# Fitting a minibinder to a Listeria DUF3885 protein

How does a small helical protein grip a surface where oily and aromatic side chains lie among acids and bases? Covering nonpolar groups usually pays, while stripping water from a charge is costly unless a partner awaits it. A site on a DUF3885 domain-containing protein from Listeria poses this problem.

Target sequence: MIIEKLKKDEHLSVQITNSLGNEIISVYGKYINNNSVDLDTAIRLKKIDLNWTLYEVQRDQEYLIREFSDETLAKLSLYLYVSNHFNPVEPDDVVIEKLWELESDSDLEVADNCLADALGSQYYSFRESRIDCINLKLREDNHYDIYYLSPTGEIAMISEDRKLPNAFIVVYNFGFVLKQFKEVIYPQLIAYDLSPSQVELLKRVYLKK

Starting binder sequence: RERELFREVWEAFLEGKEERRRSGLALPASVWLALEMSPDPEVARLLDAFEDDDEAEVRAILAAR

The predicted pose of the binder on its target:
């Protein structure tokens, strides 16, 4: 009943078409002030033969996001991508303003204290590479990479070659998304009895990485 | 939605380079997050140009849209 949940959302418009056995599900947002549909962007899931393909649509361009052979996983991915896309988390601008002032490597401890207070230390790591969190990694040229490290050791690159203070901001923003996934989204997924690898795939879908 | 992101970036640039530097981040957190999450490679170029204060590149990218 994944698609029925999307249809019940008053802020979304769900269109389903069938043509010659191929199914297309397109999800649009509605403008809050007049309930009209915003046709400029959509999230689209297409079934062609036995394959399901998830797209982000911006104006006339379809961007391929991910392919699936499993219908349930494809529809869960659509649901999570739609949730992130049309009802995104709203990180705290006050935290962003504090981080923006931290322009030097000498500010690393101050940034760490800020994020531990704002997110919780379980969602990120500045010093050692840790599983199941957003990691900050120094490059030799005084720039940083930001990545998620899965419990199985797989890396999902979030952003590369970032300067301070923006590297701290990326860690905060994606740590906030990861926190939302683990605290709000994942509890809703328990009923599907997903494997660990399927949970990690959905996590990457929700991070849009 | 992308139109809103591009408008936000443009409005931040209209505030001026010096004002952005003194006041910090001109873009809301939700806008930064949306730019970071976009699958569009031109958005990635826009983000890089904005961070580098490359006004010519920002103008070029926005003019093509």
């Amino acid at each position: 009943m994944i698609i029925e949940k999307l249809k019940k959302d008053e802020h979304l418009s769900v269109q389903i078409t069938n043509s010659l056995g191929n199914e297309i599900i397109s999800v649009y947002g509605k403008y809050i002030n007049n309930n009209s549909v915003d046709l400029d962007t959509a999230i689209r899931l297409k079934k062609i033969d036995l394959n399901w393909t998830l797209y982000e649509v911006q104006r006339d361009q379809e961007y391929l996001i991910r392919e699936f052979s499993d219908e349930t996983l494809a529809k869960l991915s659509l649901y999570l991508y739609v949730s992130n896309h049309f009802n995104p988390v709203e990180p705290d601008d006050v935290v962003i303003e504090k981080l923006w002032e931290l322009e030097s490597d000498s500010d690393l401890e101050v940034a760490d204290n800020c994020l531990a207070d704002a997110l919780g230390s379980q969602y990120y790591s500045f010093r050692e590479s840790r599983i199941d969190c957003i990691n900050l990694k120094l490059r030799e040229d005084n720039h940083y990479d930001i990545y998620y490290l899965s419990p199985t050791g797989e890396i999902a690159m979030i952003s590369e070659d970032r300067k301070l203070p923006n590297a701290f901001i990326v860690v905060y923003n994606f740590g906030f998304v990861l926190k939302q996934f683990k605290e709000v989204i994942y509890p809703q997924l328990i009923a599907y009895d997903l494997s660990p690898s399927q949970v990690e795939l959905l996590k990457r879908v929700y991070l849009k990485k | 939605r992308e139109r809103e992101l591009f408008r936000e970036v443009w409005e931040a640039f209209l505030e001026g380079k010096e004002e952005r530097r003194r006041s910090g981040l001109a873009l809301p957190a939700s806008v930064w997050l949306a730019l970071e999450m976009s699958p569009d490679p031109e958005v990635a170029r826009l983000l890089d140009a904005f961070e580098d204060d490359d006004e010519a590149e920002v103008r070029a990218i926005l003019a093509a849209r």

All structures and binding effects here are computed, and would need testing at the bench. Each variant is compared with the baseline, the best design so far.

## L47E

Binder L47, in helix 3, only grazes target R162. Would you agree that L47E makes a better binder? The prediction disagrees: it binds far worse.

No reliable bound arrangement emerges, so contacts cannot explain the loss. A nearby arginine is apparently not reason enough for an acid.

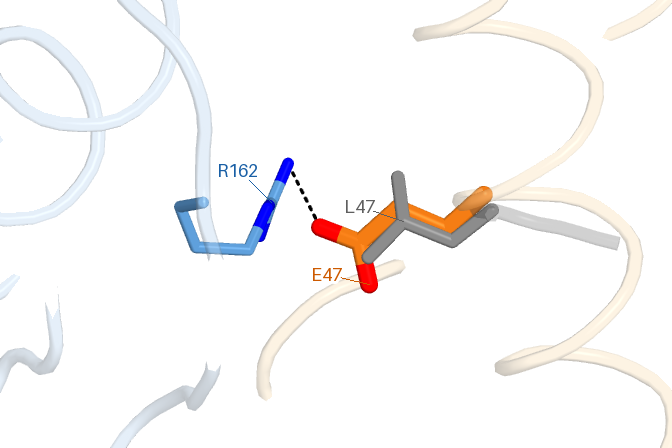
L47E beside target R162, with the old side chain gray, the new one orange and the target blue. These views use one predicted model apiece and draw its polar contacts as dashes; the discussion ignores those that don't recur across predictions.

## L25E

Binder loop residue L25 rests against target I96. Is L25E likely to harm binding? No, it is predicted to help, and becomes the baseline.

The glutamate lies against target W100, while binder R22 gains contact with W100 and a salt bridge to target E103. The benefit may come from resettling the loop.

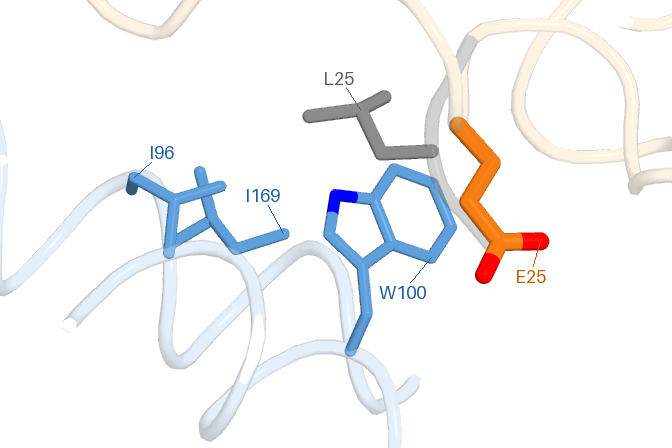
L25E with target I96, W100 and I169.

## M37Q

In helix 2, binder M37 nestles among target N84, F174, V177, L207 and K208. Judge M37Q: does binding drop? Yes, predicted binding drops steeply.

Glutamine keeps target F174 and K208 and hydrogen-bonds to the L207 backbone, but loses N84 and V177. An amide probably suits this largely oily pocket poorly.

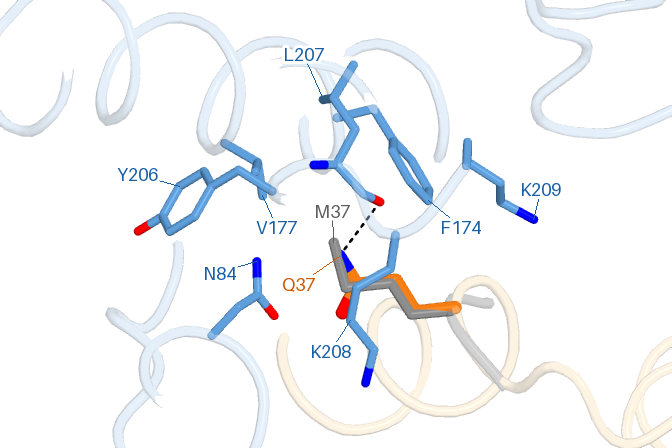
M37Q among target N84, F174, V177, L207 and K208.

## E51L

Binder E51, in helix 3, forms a salt bridge with target R162, hydrogen-bonds to the K163 backbone and touches N166. Does E51L weaken binding? In the model, it does.

Leucine still touches target R162 and N166 but makes neither polar bond, and binder D52 loses its bridge to target K163. This basic patch seems to want a charge.

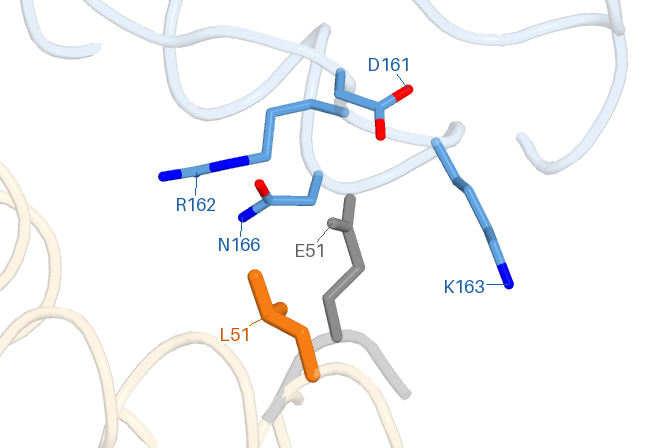
E51L with target R162, K163 and N166.

## L47A

Return to binder L47, at the edge of target R162. Suppose someone claims L47A improves binding: do you agree? You should disagree, as computed binding is much worse.

Again the complex cannot be modelled confidently. Since alanine and glutamate both fail, leucine may support the binder's own fold.

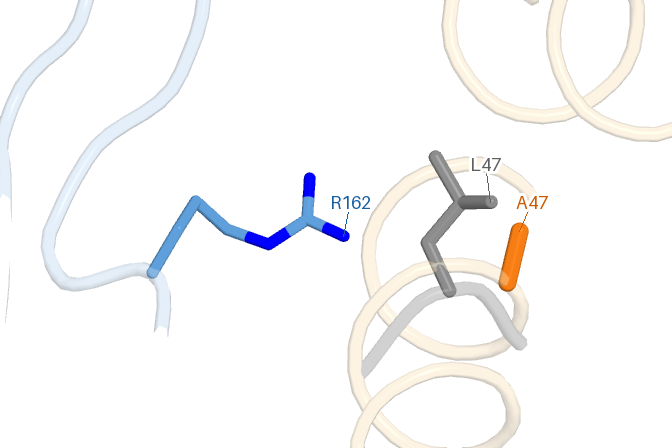
L47A near target R162.

## E2Q

Near the binder's N-terminus, E2 touches target Q58 and forms a salt bridge with R59. Is E2Q likely to be harmful? Yes, the predicted harm is large.

Glutamine keeps the Q58 contact but not the bridge. Because the shape hardly changes, the missing charge is the natural suspect.

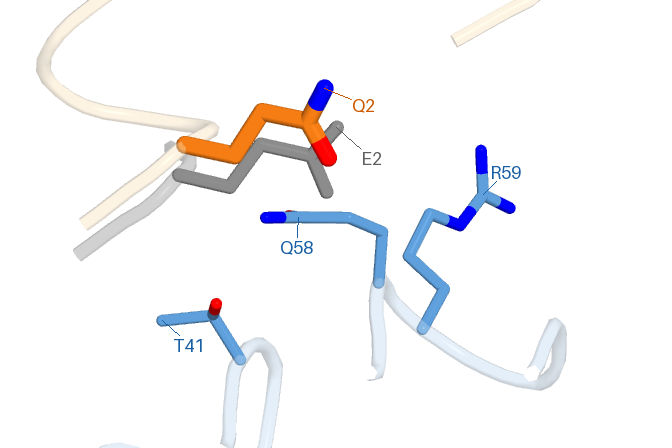
E2Q with target T41, Q58 and R59.

## E2Y

E2Y puts an aromatic ring where binder E2 meets target Q58 and R59. Does binding fall? Yes, modelled binding falls sharply.

Tyrosine touches target Q58 and hydrogen-bonds to E56, but the R59 bridge is gone, and binder R22 releases target W100 and E103. The new bond apparently cannot compensate.

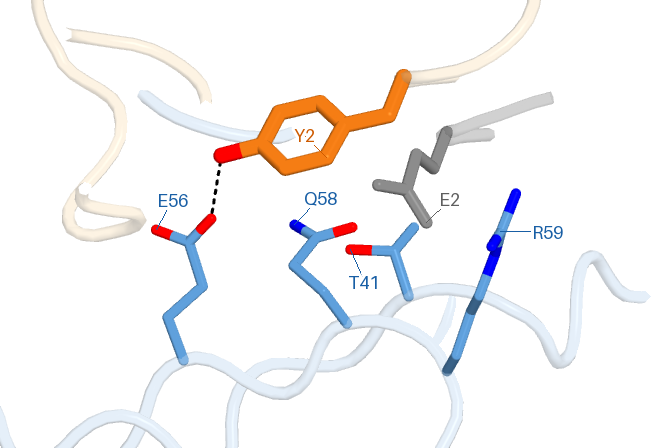
E2Y with target E56, Q58 and R59.

## S30F

Binder S30, in helix 2, just brushes target V89 and P91. Does S30F weaken binding? Yes, severely, according to the prediction.

The variant has no dependable placement on the target. Perhaps the ring lacks room despite its nonpolar neighbours, though no contacts confirm this.

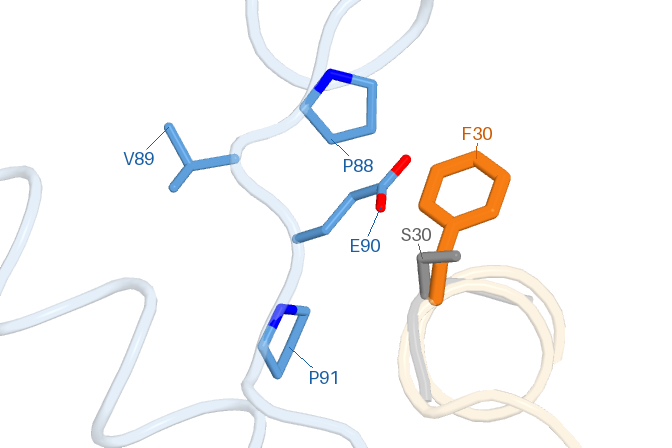
S30F with target P88, V89, E90 and P91.

## E25G

Binder E25 leans on target W100, and E25G removes its side chain. Agree or disagree: this makes a better binder? Disagree; it is predicted to bind worse.

Glycine scarcely reaches W100. Binder A26 now touches that ring, but binder R22 loses both it and target E103. Glutamate may help position the loop in a way that neither glycine nor leucine does.

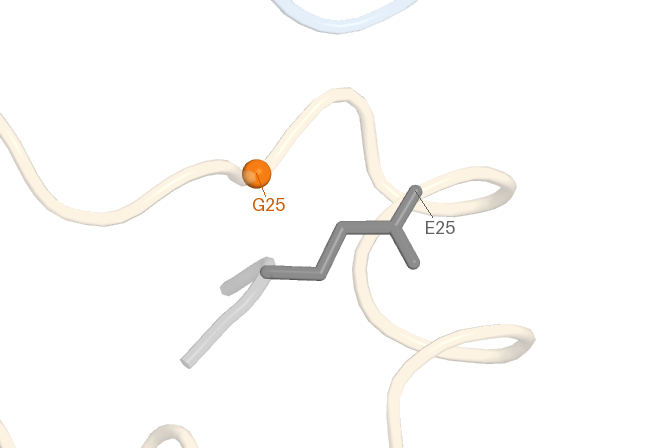
E25G, with the old binder laid onto the new pose and no target residue close enough to draw.

## L33M

From helix 2, binder L33 presses against target P91, N173, F174 and V177. Is a mutation as conservative as L33M likely to hurt? Yes, the computed loss is large.

Methionine retains target P91 and N173 but loses F174 and V177, and binder R22 again lets go. Leucine's branched shape probably matters as well as its oiliness.

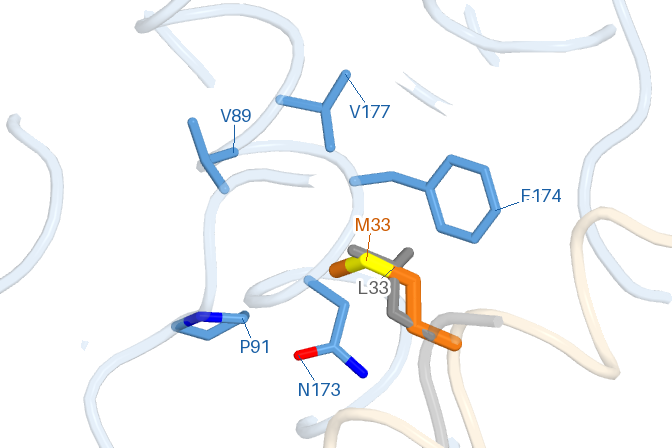
L33M among target P91, N173, F174 and V177.

## E2A

E2A trims binder E2, the partner of target Q58 and R59, to a methyl group. What is your verdict: does binding drop? Yes, predicted binding plunges.

No trustworthy pose is available to inspect. Still, amide, aromatic and small replacements all fare badly, which suggests that the negative charge matters in this baseline.

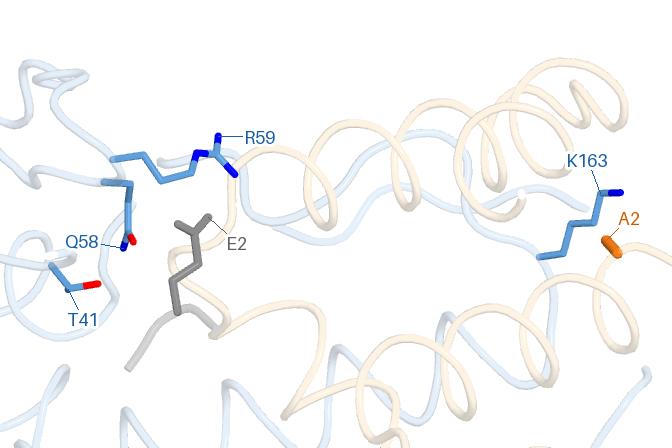
E2A laid onto the earlier design's pose, with target T41, Q58, R59 and K163.

## P28T

Binder P28, in the loop before helix 2, makes only glancing contact with target D93. Does P28T weaken binding? No, it strengthens predicted binding, and joins L25E in the baseline.

Threonine settles against D93, and the backbone of binder A29 gains a hydrogen bond to target N173. Removing proline's rigid ring may let the helix seat better. Notice that binder E2 loses its bridge to target R59, so that bridge may not fully explain the sensitivity of position 2.

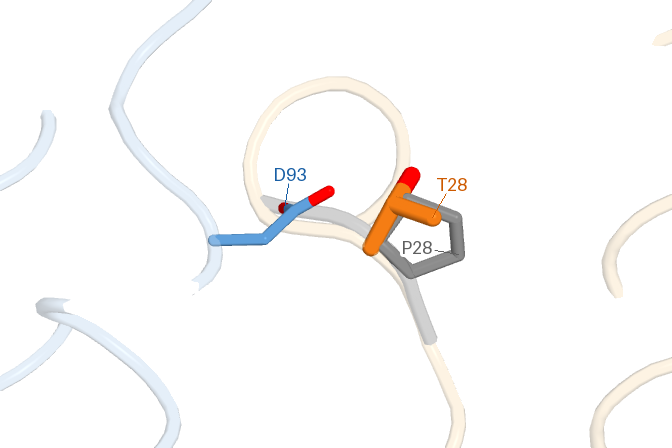
P28T beside target D93.

## E36D

Binder E36, in helix 2, touches target V170 and F174, and its backbone hydrogen-bonds to target K209. Would you accept that E36D binds better? The model says no; it binds worse.

Aspartate gains a salt bridge to target R162 but loses V170, while binder D48 loses its own bridge to that arginine. The shorter acid seems to sacrifice packing merely to exchange ion pairs.

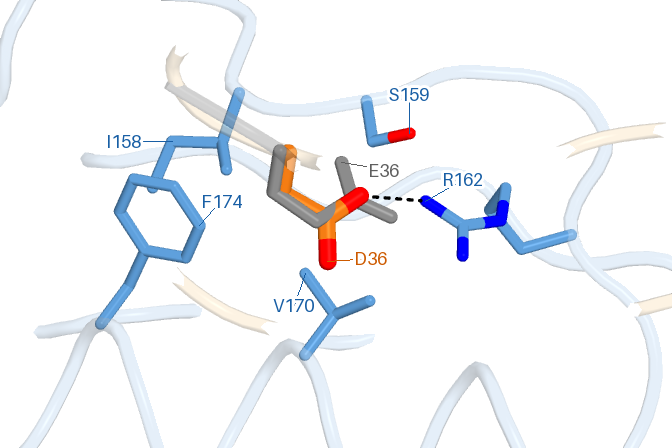
E36D with target R162, V170 and F174.

## E11R

Binder E11, in helix 1, has no lasting contact with the target. Is E11R likely to do harm? Yes, binding is expected to weaken.

Arginine finds no steady partner either, and binder A29 loses its bond to target N173. The local contacts do not explain this result.

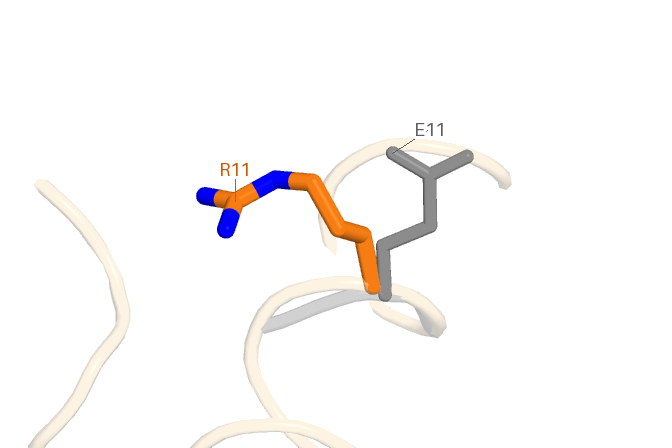
E11R, with no target residue near enough to draw.

## R1M

The binder's first residue, R1, skims target T41. Consider R1M: does binding drop? No, predicted binding holds about steady, and the baseline keeps arginine.

Methionine touches target G29 and F86, and its backbone hydrogen-bonds to D38. Target N173 gains a bond to binder E36 and loses the one to binder A29. These changes apparently add up to little.

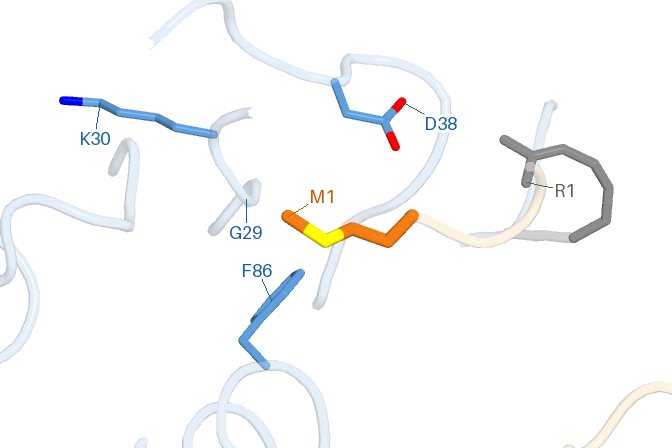
R1M with target G29, D38 and F86, the old binder laid onto the new pose.

## R3I

In helix 1, binder R3 lies against target D40 and forms a salt bridge with it. Does R3I weaken binding? Yes, the prediction is far weaker.

Isoleucine makes no stable contact, and binder T28, A29 and D48 lose interactions too. The ion pair may anchor helix 1 and help orient the whole binder.

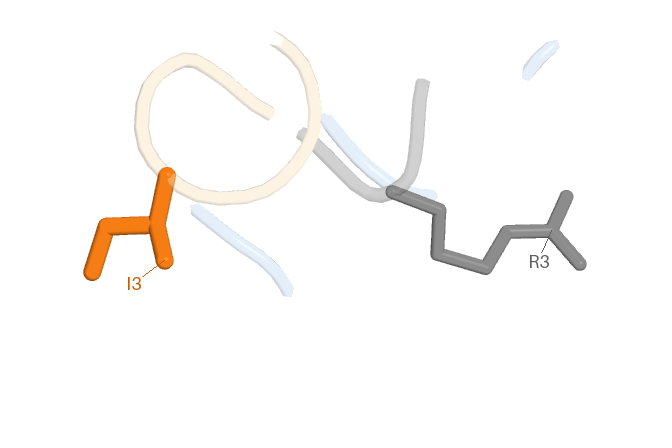
R3I, with the old binder laid onto the new pose and no target residue within drawing range.

## R22Q

Binder loop residue R22 rests on target W100, hydrogen-bonds to its backbone and pairs with target E103. Do you agree that R22Q is an improvement? The computation disagrees: binding is much worse.

Glutamine holds none of these contacts. Arginine's reach and positive charge probably work together here.

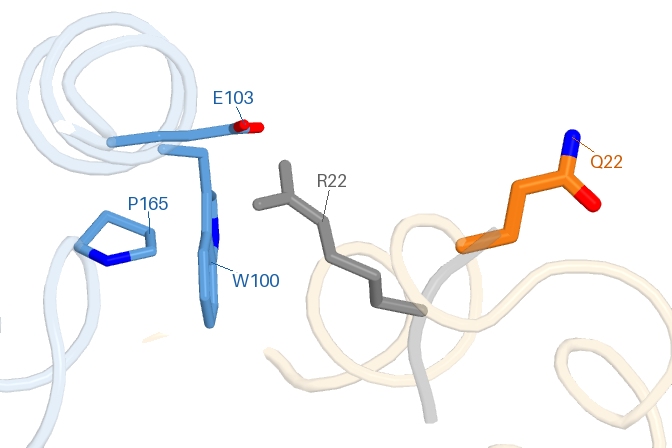
R22Q with target W100, E103 and P165.

## What the target asks of a binder

The best design is L25E+P28T, predicted to bind far better than the start, with a confidently modelled interface.

Final sequence: RERELFREVWEAFLEGKEERRRSGEALTASVWLALEMSPDPEVARLLDAFEDDDEAEVRAILAAR

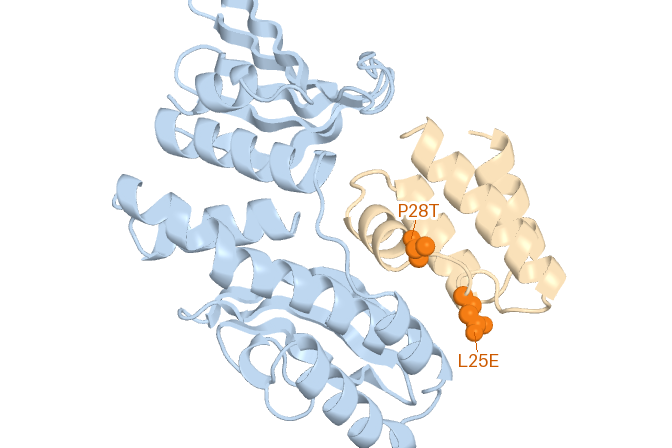
The final complex, with the target pale blue, the binder pale orange and the L25E+P28T side chains as orange spheres.

The predictions favor a closely fitted nonpolar centre, with binder L33 and M37 against target F174 and V177, and a full-length glutamate at binder position 36 reaching target V170. Around it they favor complementary charges: binder R3 for target D40, binder R22 for target E103 and the W100 ring, and binder E51 for target R162. In the binder loop, glutamate at 25 and threonine at 28 appear to help their neighbours engage.

They disfavor reshaping that centre or making it polar, removing those charges, and placing a bulky ring at binder position 30. They also favor keeping binder E2, E11 and L47, since a residue with little target contact in the final model is not necessarily free to change.